# Mutating an antibody Fv against a bacterial MOSC domain-containing protein

Target, a bacterial MOSC domain-containing protein: MQRRPHGVVAPVRMFRERHENAERNRTMATVQNAQIVSLQLCVGHREPMRQVDAATLIAGFGIDGDRHATADGVRAGRQVLLMDEETLEALSLERGEVRENISVSGMDLAVMASGHRLMLGDEVVLRVSEHCAPCARMDEIRPGLRAELEGRRGVLTSVEQGGTIKVGDPITVMEPVTAS

Starting Fv, numbered sequentially along each chain: VH: QVQLTESGPGLVAPSQSLSITCTVSGFSLTLHAVHWVRQPPGKGLEWLVVIANEERKAYNSALKSRLSISKDNSKSQVFLKMNSLQTDDTAMYYCARLQAFEYWGQGTTLTVSS VL: DIELTQSPATLSVTPGDSVSLSCRASQSIDENLHWYQQKSHESPRLLIKYKNELESGIPSRFSGSGSGTDFTLSINSVETEDFGMYFCQQSSSLPYTFGGGTKLEIK

All structures and outcomes here come from computed predictions of the interface, not from measurements.

## Trial 1

Heavy-chain L31H increased predicted affinity. In CDR-H1, Leu31 had made a backbone-to-backbone hydrogen bond with target Ala59 and rested against target Gly162 and Gly163. His31 kept the same contacts, so they do not explain the gain. One possibility is that a flat, polar ring suits the exposed backbone of two glycines better than a branched hydrocarbon does. This design became the baseline.

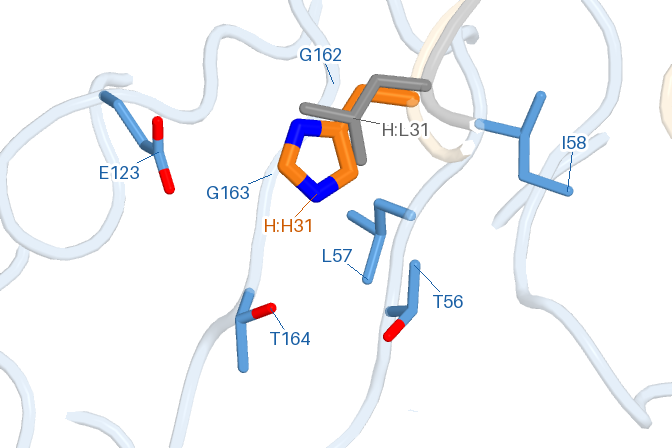
Heavy-chain L31H, with the old side chain in gray, the new one in orange, and target residues including Ile58, Gly162 and Gly163 in blue. Dashes in these pictures mark polar contacts in a single prediction; the text goes by what most predictions agree on, which may be fewer bonds.

## Trial 2

Heavy-chain F101H with light-chain Y50M + E53V was predicted to weaken binding greatly. Heavy-chain Phe101 in CDR-H3 had packed against target Glu160 and Gln161, whereas histidine found no lasting contact. In CDR-L2, Tyr50 had lain against target Arg127, which methionine only grazed. Its neighbor Glu53 had formed salt bridges with target Arg117 and Arg127, and valine lost both.

The Fv also shifted on the target, losing the hydrogen bonds from heavy-chain His32 to target Gln161 and from heavy-chain Ala33 to target Ala59. An acid and an aromatic ring are natural partners for arginines, so removing them probably hurt, but the blame cannot be divided among the three mutations. The baseline stayed.

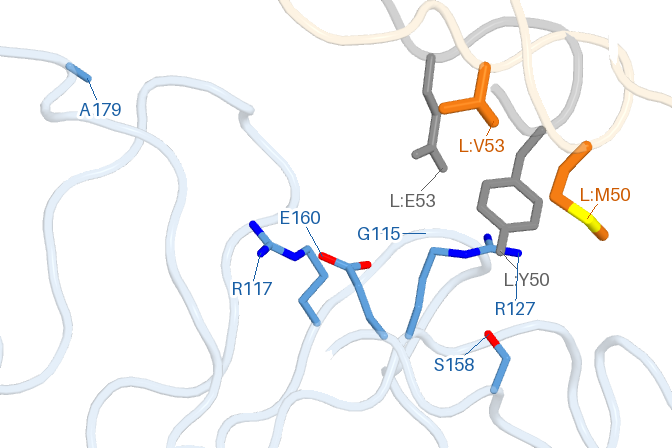
Light-chain Y50M + E53V, shown with target Arg117, Arg127 and Glu160.

## Trial 3

Heavy-chain Q99N with light-chain N52S + Y96F left predicted affinity about the same. Gln99 in CDR-H3 had no stable contact, and the shorter asparagine just brushed target Gly60. Light-chain position 52 in CDR-L2 stayed disengaged, while removing the hydroxyl from Tyr96 in CDR-L3 ended a marginal contact with Gly60. Heavy-chain Ala100 and Phe101 also lost packing against target Glu160 and Gln161, respectively, at no evident net cost. The set was not kept.

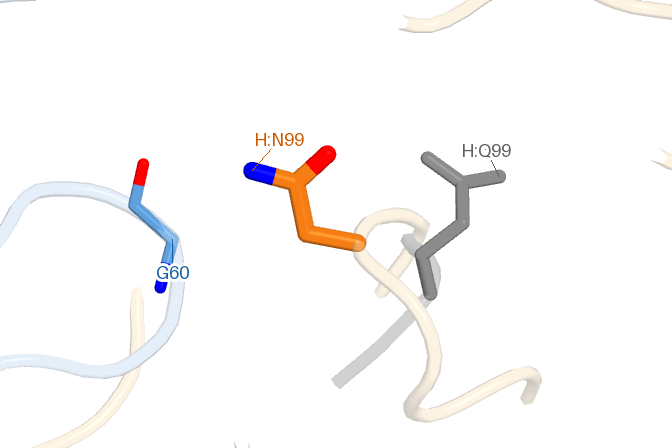
Heavy-chain Q99N, shown with target Gly60.

## Trial 4

With light-chain K49R + S92R + L94Y, predicted affinity was essentially unchanged. Framework Lys49 had sat near the like-charged target Arg117, and arginine kept that awkward neighbor while adding a salt bridge to target Glu160. In CDR-L3, Arg92 retained the serine's backbone hydrogen bond with target Ala76 and packed against target Arg75, bringing two more positive charges together. Tyr94 traded the leucine's contact with target Val74 for packing on Phe61 and a hydrogen bond to the Gly60 backbone.

Repulsion may have offset the new contacts, or none of them may have mattered much. The baseline was retained.

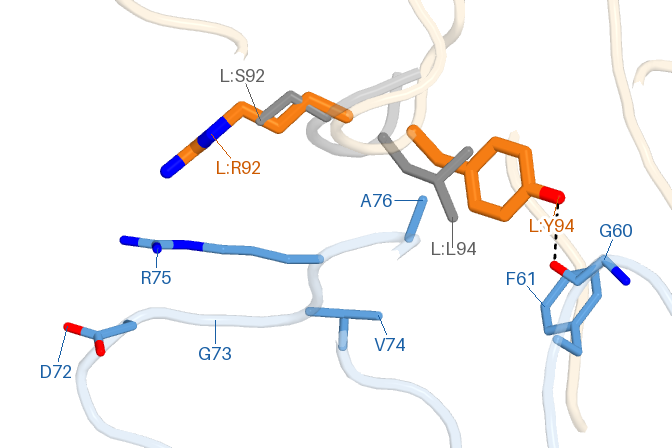
Light-chain S92R + L94Y, shown with target Gly60, Phe61, Val74, Arg75 and Ala76.

## Trial 5

Light-chain N52S alone made no appreciable difference to predicted binding. Neither asparagine nor serine engaged the target steadily from this CDR-L2 position, so exchanging one small polar side chain for another presumably had little to act on. The baseline did not change.

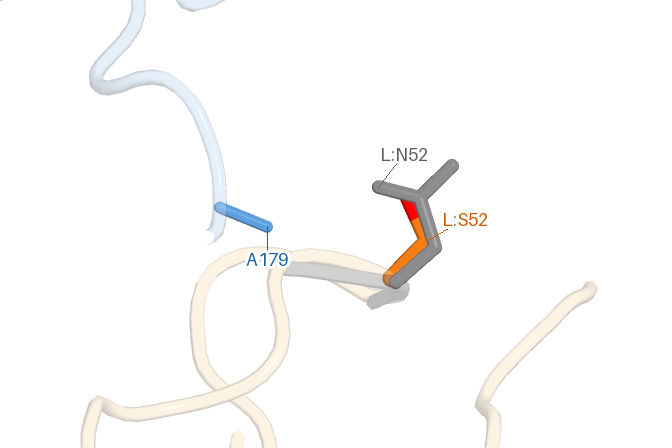
Light-chain N52S, shown with target Ala179.

## Trial 6

Heavy-chain F101N with light-chain S92D + S93D decreased predicted affinity. The heavy-chain Phe101 ring had covered target Glu160 and Gln161, which the small, polar asparagine only skimmed. In CDR-L3, Asp92 kept the backbone hydrogen bond with target Ala76 and gained a salt bridge to target Arg75. Asp93 lost the serine's faint contact with target Val74.

The new salt bridge was not enough to carry the set. Lost aromatic packing is a plausible cause, as is the cost of placing two acids side by side, and this trial could not separate them. All three mutations were dropped.

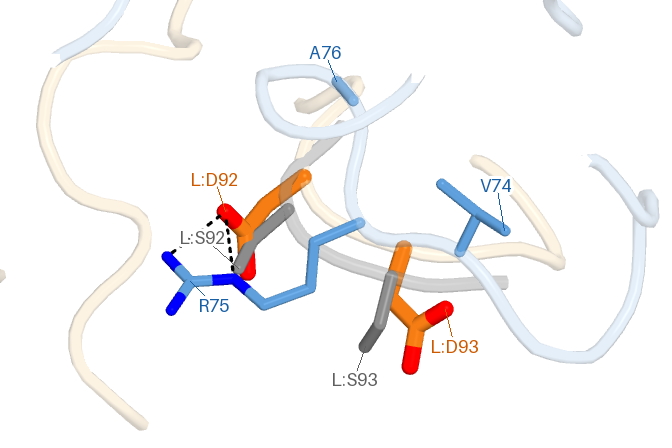
Light-chain S92D + S93D, shown with target Val74, Arg75 and Ala76.

## Trial 7

Heavy-chain N53H with light-chain N52R + L94S was predicted to weaken binding. Asn53 in CDR-H2 had hydrogen-bonded to target Asp64, but the bulkier histidine barely reached that residue. In CDR-L3, shrinking Leu94 to serine removed hydrophobic packing on target Val74.

New contacts appeared at the end of the target chain: light-chain Arg52 and Gly64 made backbone hydrogen bonds with Ser180, and light-chain Glu53 packed against Val177. Chain ends are often mobile, so these may have been poor compensation for the two losses. The baseline remained in place.

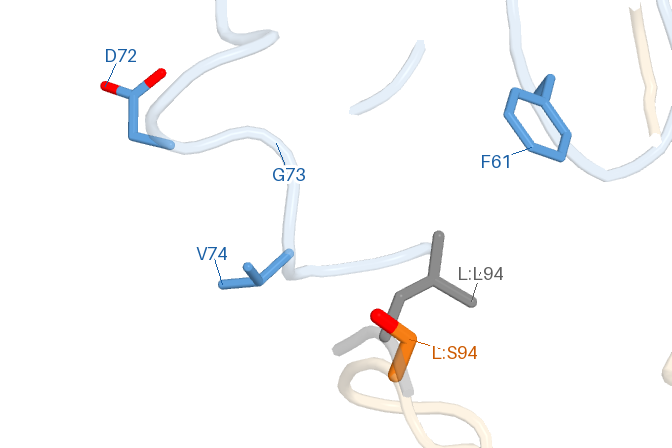
Light-chain L94S, shown with target Phe61, Asp72, Gly73 and Val74.

## Trial 8

Predicted affinity increased with heavy-chain H32Y and light-chain N52S + Y96F. In CDR-H1, His32 had packed on target Ala59 and hydrogen-bonded to target Gln161. Tyrosine gave up that bond and packed against both residues. Light-chain Ser52 again made no steady contact, and Phe96 again lost the marginal touch on target Gly60.

The surrounding contacts rearranged. Heavy-chain Leu98 gained packing on target Ala59, and heavy-chain Gln99 now lay against target Ala76 and hydrogen-bonded to its backbone. Meanwhile, heavy-chain Ala33 and Val50 lost packing on target Phe61, and heavy-chain Ala100 lost it on target Glu160.

The larger ring may have fitted better across Ala59 and Gln161, and both light-chain mutations had already appeared in neutral trials. Still, H32Y was never tested alone, so the gain belongs to the set. All three were carried into the new baseline.

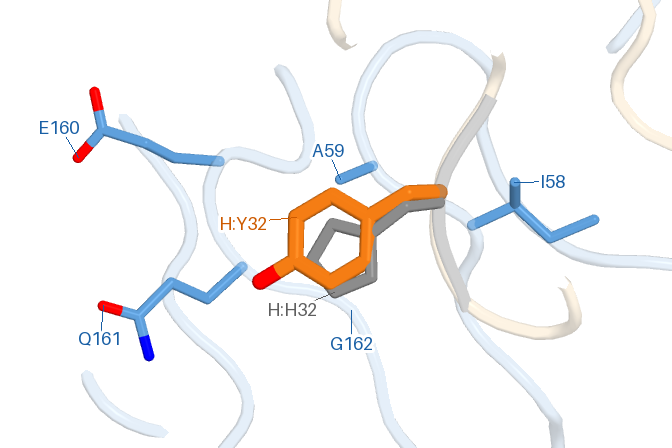
Heavy-chain H32Y, shown with target Ile58, Ala59, Glu160 and Gln161.

## Trial 9

Heavy-chain Q99N left predicted affinity roughly level. In the new baseline, Gln99 packed on target Ala76 and hydrogen-bonded to both its backbone and target Gln79. Asparagine, one methylene shorter, instead packed on target Gly60 and bonded to that backbone. Either amide could apparently find a partner here, which may explain the even trade. Gln99 stayed.

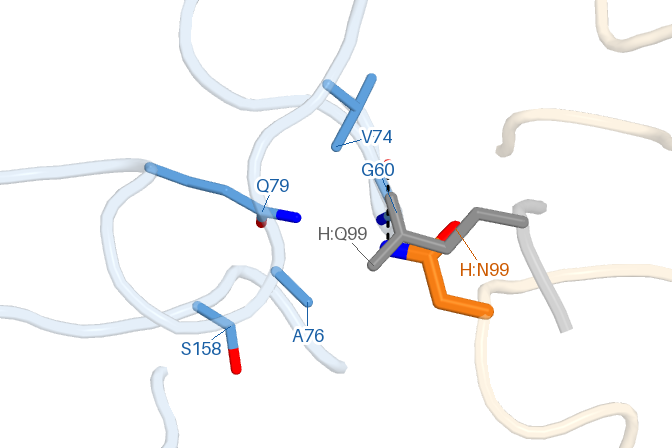
Heavy-chain Q99N, shown with target Gly60, Ala76 and Gln79.

## Trial 10

Heavy-chain E55R had little effect on predicted affinity, despite reversing a charge in CDR-H2. Glu55 had no persistent contact, and arginine brought a positive charge near target Arg67. At the same time, heavy-chain Arg56 was no longer close to Arg67, and light-chain Asn32 gained packing on target Ala76. One unfavorable charge pairing seems to have replaced another. The mutation was not adopted.

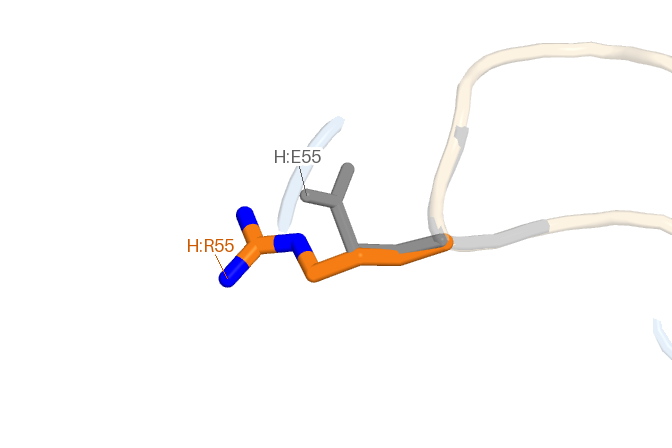
Heavy-chain E55R, with no target residue close enough to be drawn.

## Trial 11

Light-chain K51I was predicted neither to strengthen nor to weaken binding appreciably. This CDR-L2 position had no steady target contact as lysine or as isoleucine, which probably explains why the loss of charge mattered so little. Heavy-chain Gln99 lost its packing on target Ala76 without a clear penalty. The baseline was kept.

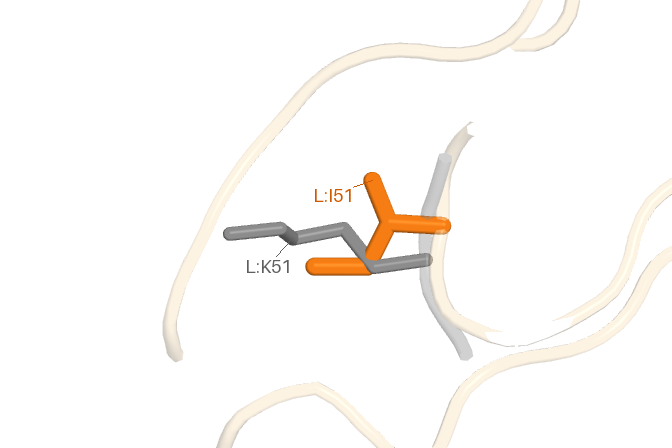
Light-chain K51I, with no target residue near enough to show.

## Trial 12

After heavy-chain T30L, predicted affinity stayed about where it was. Thr30 in CDR-H1 only grazed target Thr56 and Ile58, and leucine did no more. The position seemed too peripheral for the extra hydrocarbon to become buried. Light-chain Leu94 also lost its packing on target Asp72. Thr30 was retained.

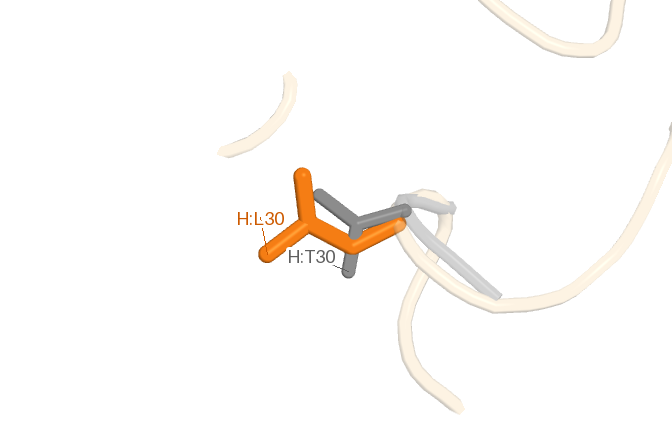
Heavy-chain T30L, with no target residue within drawing range.

## Trial 13

Heavy-chain R56N + Q99N + F101M produced no clear change in predicted affinity. In CDR-H2, Asn56 preserved the arginine's packing on target Phe61 and removed its like-charge encounter with target Arg67. Asn99 exchanged the glutamine's contacts with target Ala76 and Gln79 for packing on Gly60.

Phe101 no longer had a steady contact in this baseline, and methionine had none either. That may be why replacing it was tolerated here but accompanied losses in trials 2 and 6, although the substitutions and their companions also differed. The set was left out.

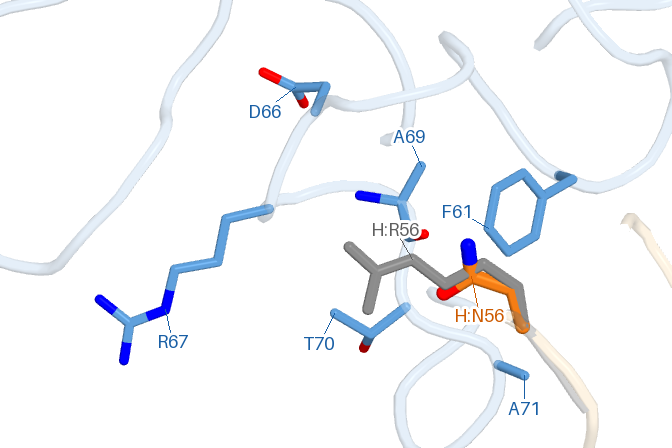
Heavy-chain R56N, shown with target Phe61, Asp66, Arg67 and Ala69.

## Trial 14

Heavy-chain Q99N with light-chain I29V + S92E gave about the same predicted affinity as the baseline. Asn99 again left target Ala76 and Gln79 to pack against Gly60 and hydrogen-bond to its backbone. Position 29 in CDR-L1 made no stable contact with either side chain. In CDR-L3, Ser92 had only brushed target Val74 and Ala76, whereas glutamate formed a salt bridge with target Arg75.

The Fv shifted, and light-chain Leu94 lost its packing on target Asp72. As in trial 6, pairing an acid with Arg75 did not lift the set, perhaps because water competes well for such charges. The baseline stood.

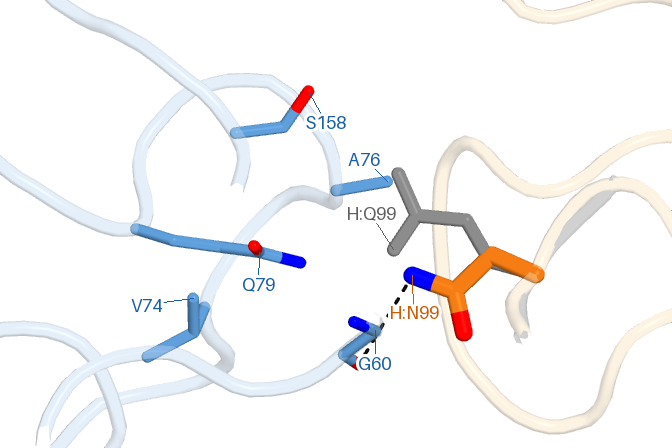
Heavy-chain Q99N, shown with target Gly60, Val74, Ala76 and Gln79.

## Trial 15

Light-chain S91T was neutral for predicted binding. Serine at this CDR-L3 position made only a glancing contact with target Ala76, and the added methyl group of threonine did not deepen it. The mutation was not kept.

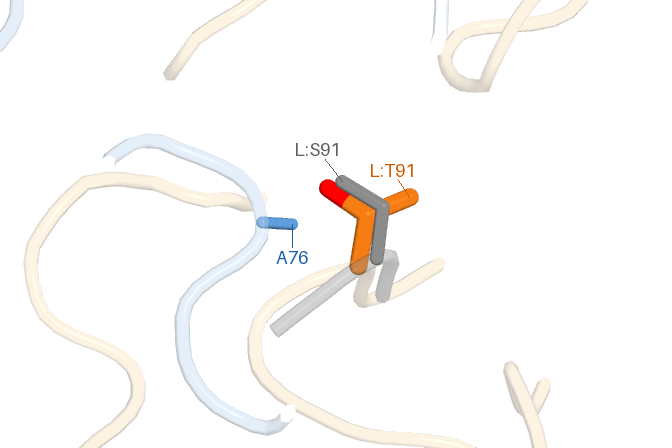
Light-chain S91T, shown with target Ala76.

## What the predictions favored

The best design came from trial 8 and carried heavy-chain L31H + H32Y and light-chain N52S + Y96F. Its interface was confidently modelled, and its predicted affinity was far higher than that of the starting Fv.

Final sequence: VH: QVQLTESGPGLVAPSQSLSITCTVSGFSLTHYAVHWVRQPPGKGLEWLVVIANEERKAYNSALKSRLSISKDNSKSQVFLKMNSLQTDDTAMYYCARLQAFEYWGQGTTLTVSS VL: DIELTQSPATLSVTPGDSVSLSCRASQSIDENLHWYQQKSHESPRLLIKYKSELESGIPSRFSGSGSGTDFTLSINSVETEDFGMYFCQQSSSLPFTFGGGTKLEIK

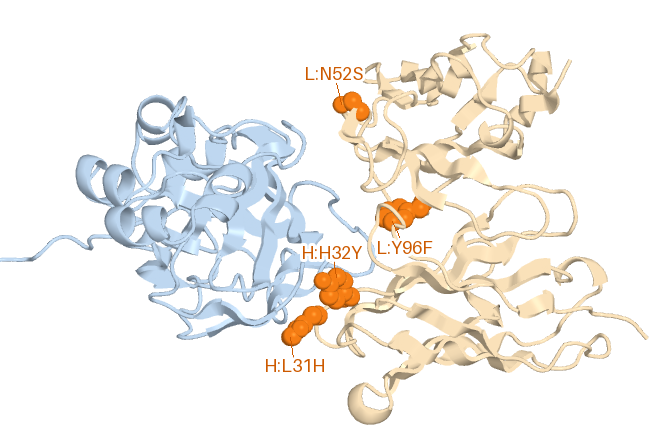
The final complex, with the target in pale blue, the Fv in pale orange, and side chains that differ from the start as orange spheres.

The predictions favored a CDR-H1 held against target Ala59 by backbone hydrogen bonds from heavy-chain positions 31 and 33, with flat rings at 31 and 32. Histidine at 31, against target Gly162 and Gly163, was the only gain traced to a single mutation. Tyrosine at 32, against Ala59 and Gln161, arrived in a successful set and was joined by heavy-chain Leu98 on Ala59.

On the light chain, the favored design met target Arg117 and Arg127 with acids and an aromatic ring: Glu53 bridged both, Glu31 paired with Arg127, and Tyr50 packed against it. Light-chain Lys49 paired with target Glu160, and light-chain Leu94 supplied hydrophobic bulk at target Val74. On the heavy chain, the small amide of Asn53 served target Asp64, Ala52 and Arg56 packed on target Phe61, and position 99 accepted either glutamine or asparagine.

The predictions argued against stripping the partners from the target's arginine pair, giving up the Asp64 hydrogen bond and Val74 packing, or replacing heavy-chain Phe101 with a polar residue while it packed on the target. Each of those warnings rests on combined mutations. Sets that added a salt bridge to target Arg75 brought no predicted gain, nor did single mutations at positions that scarcely reached the target.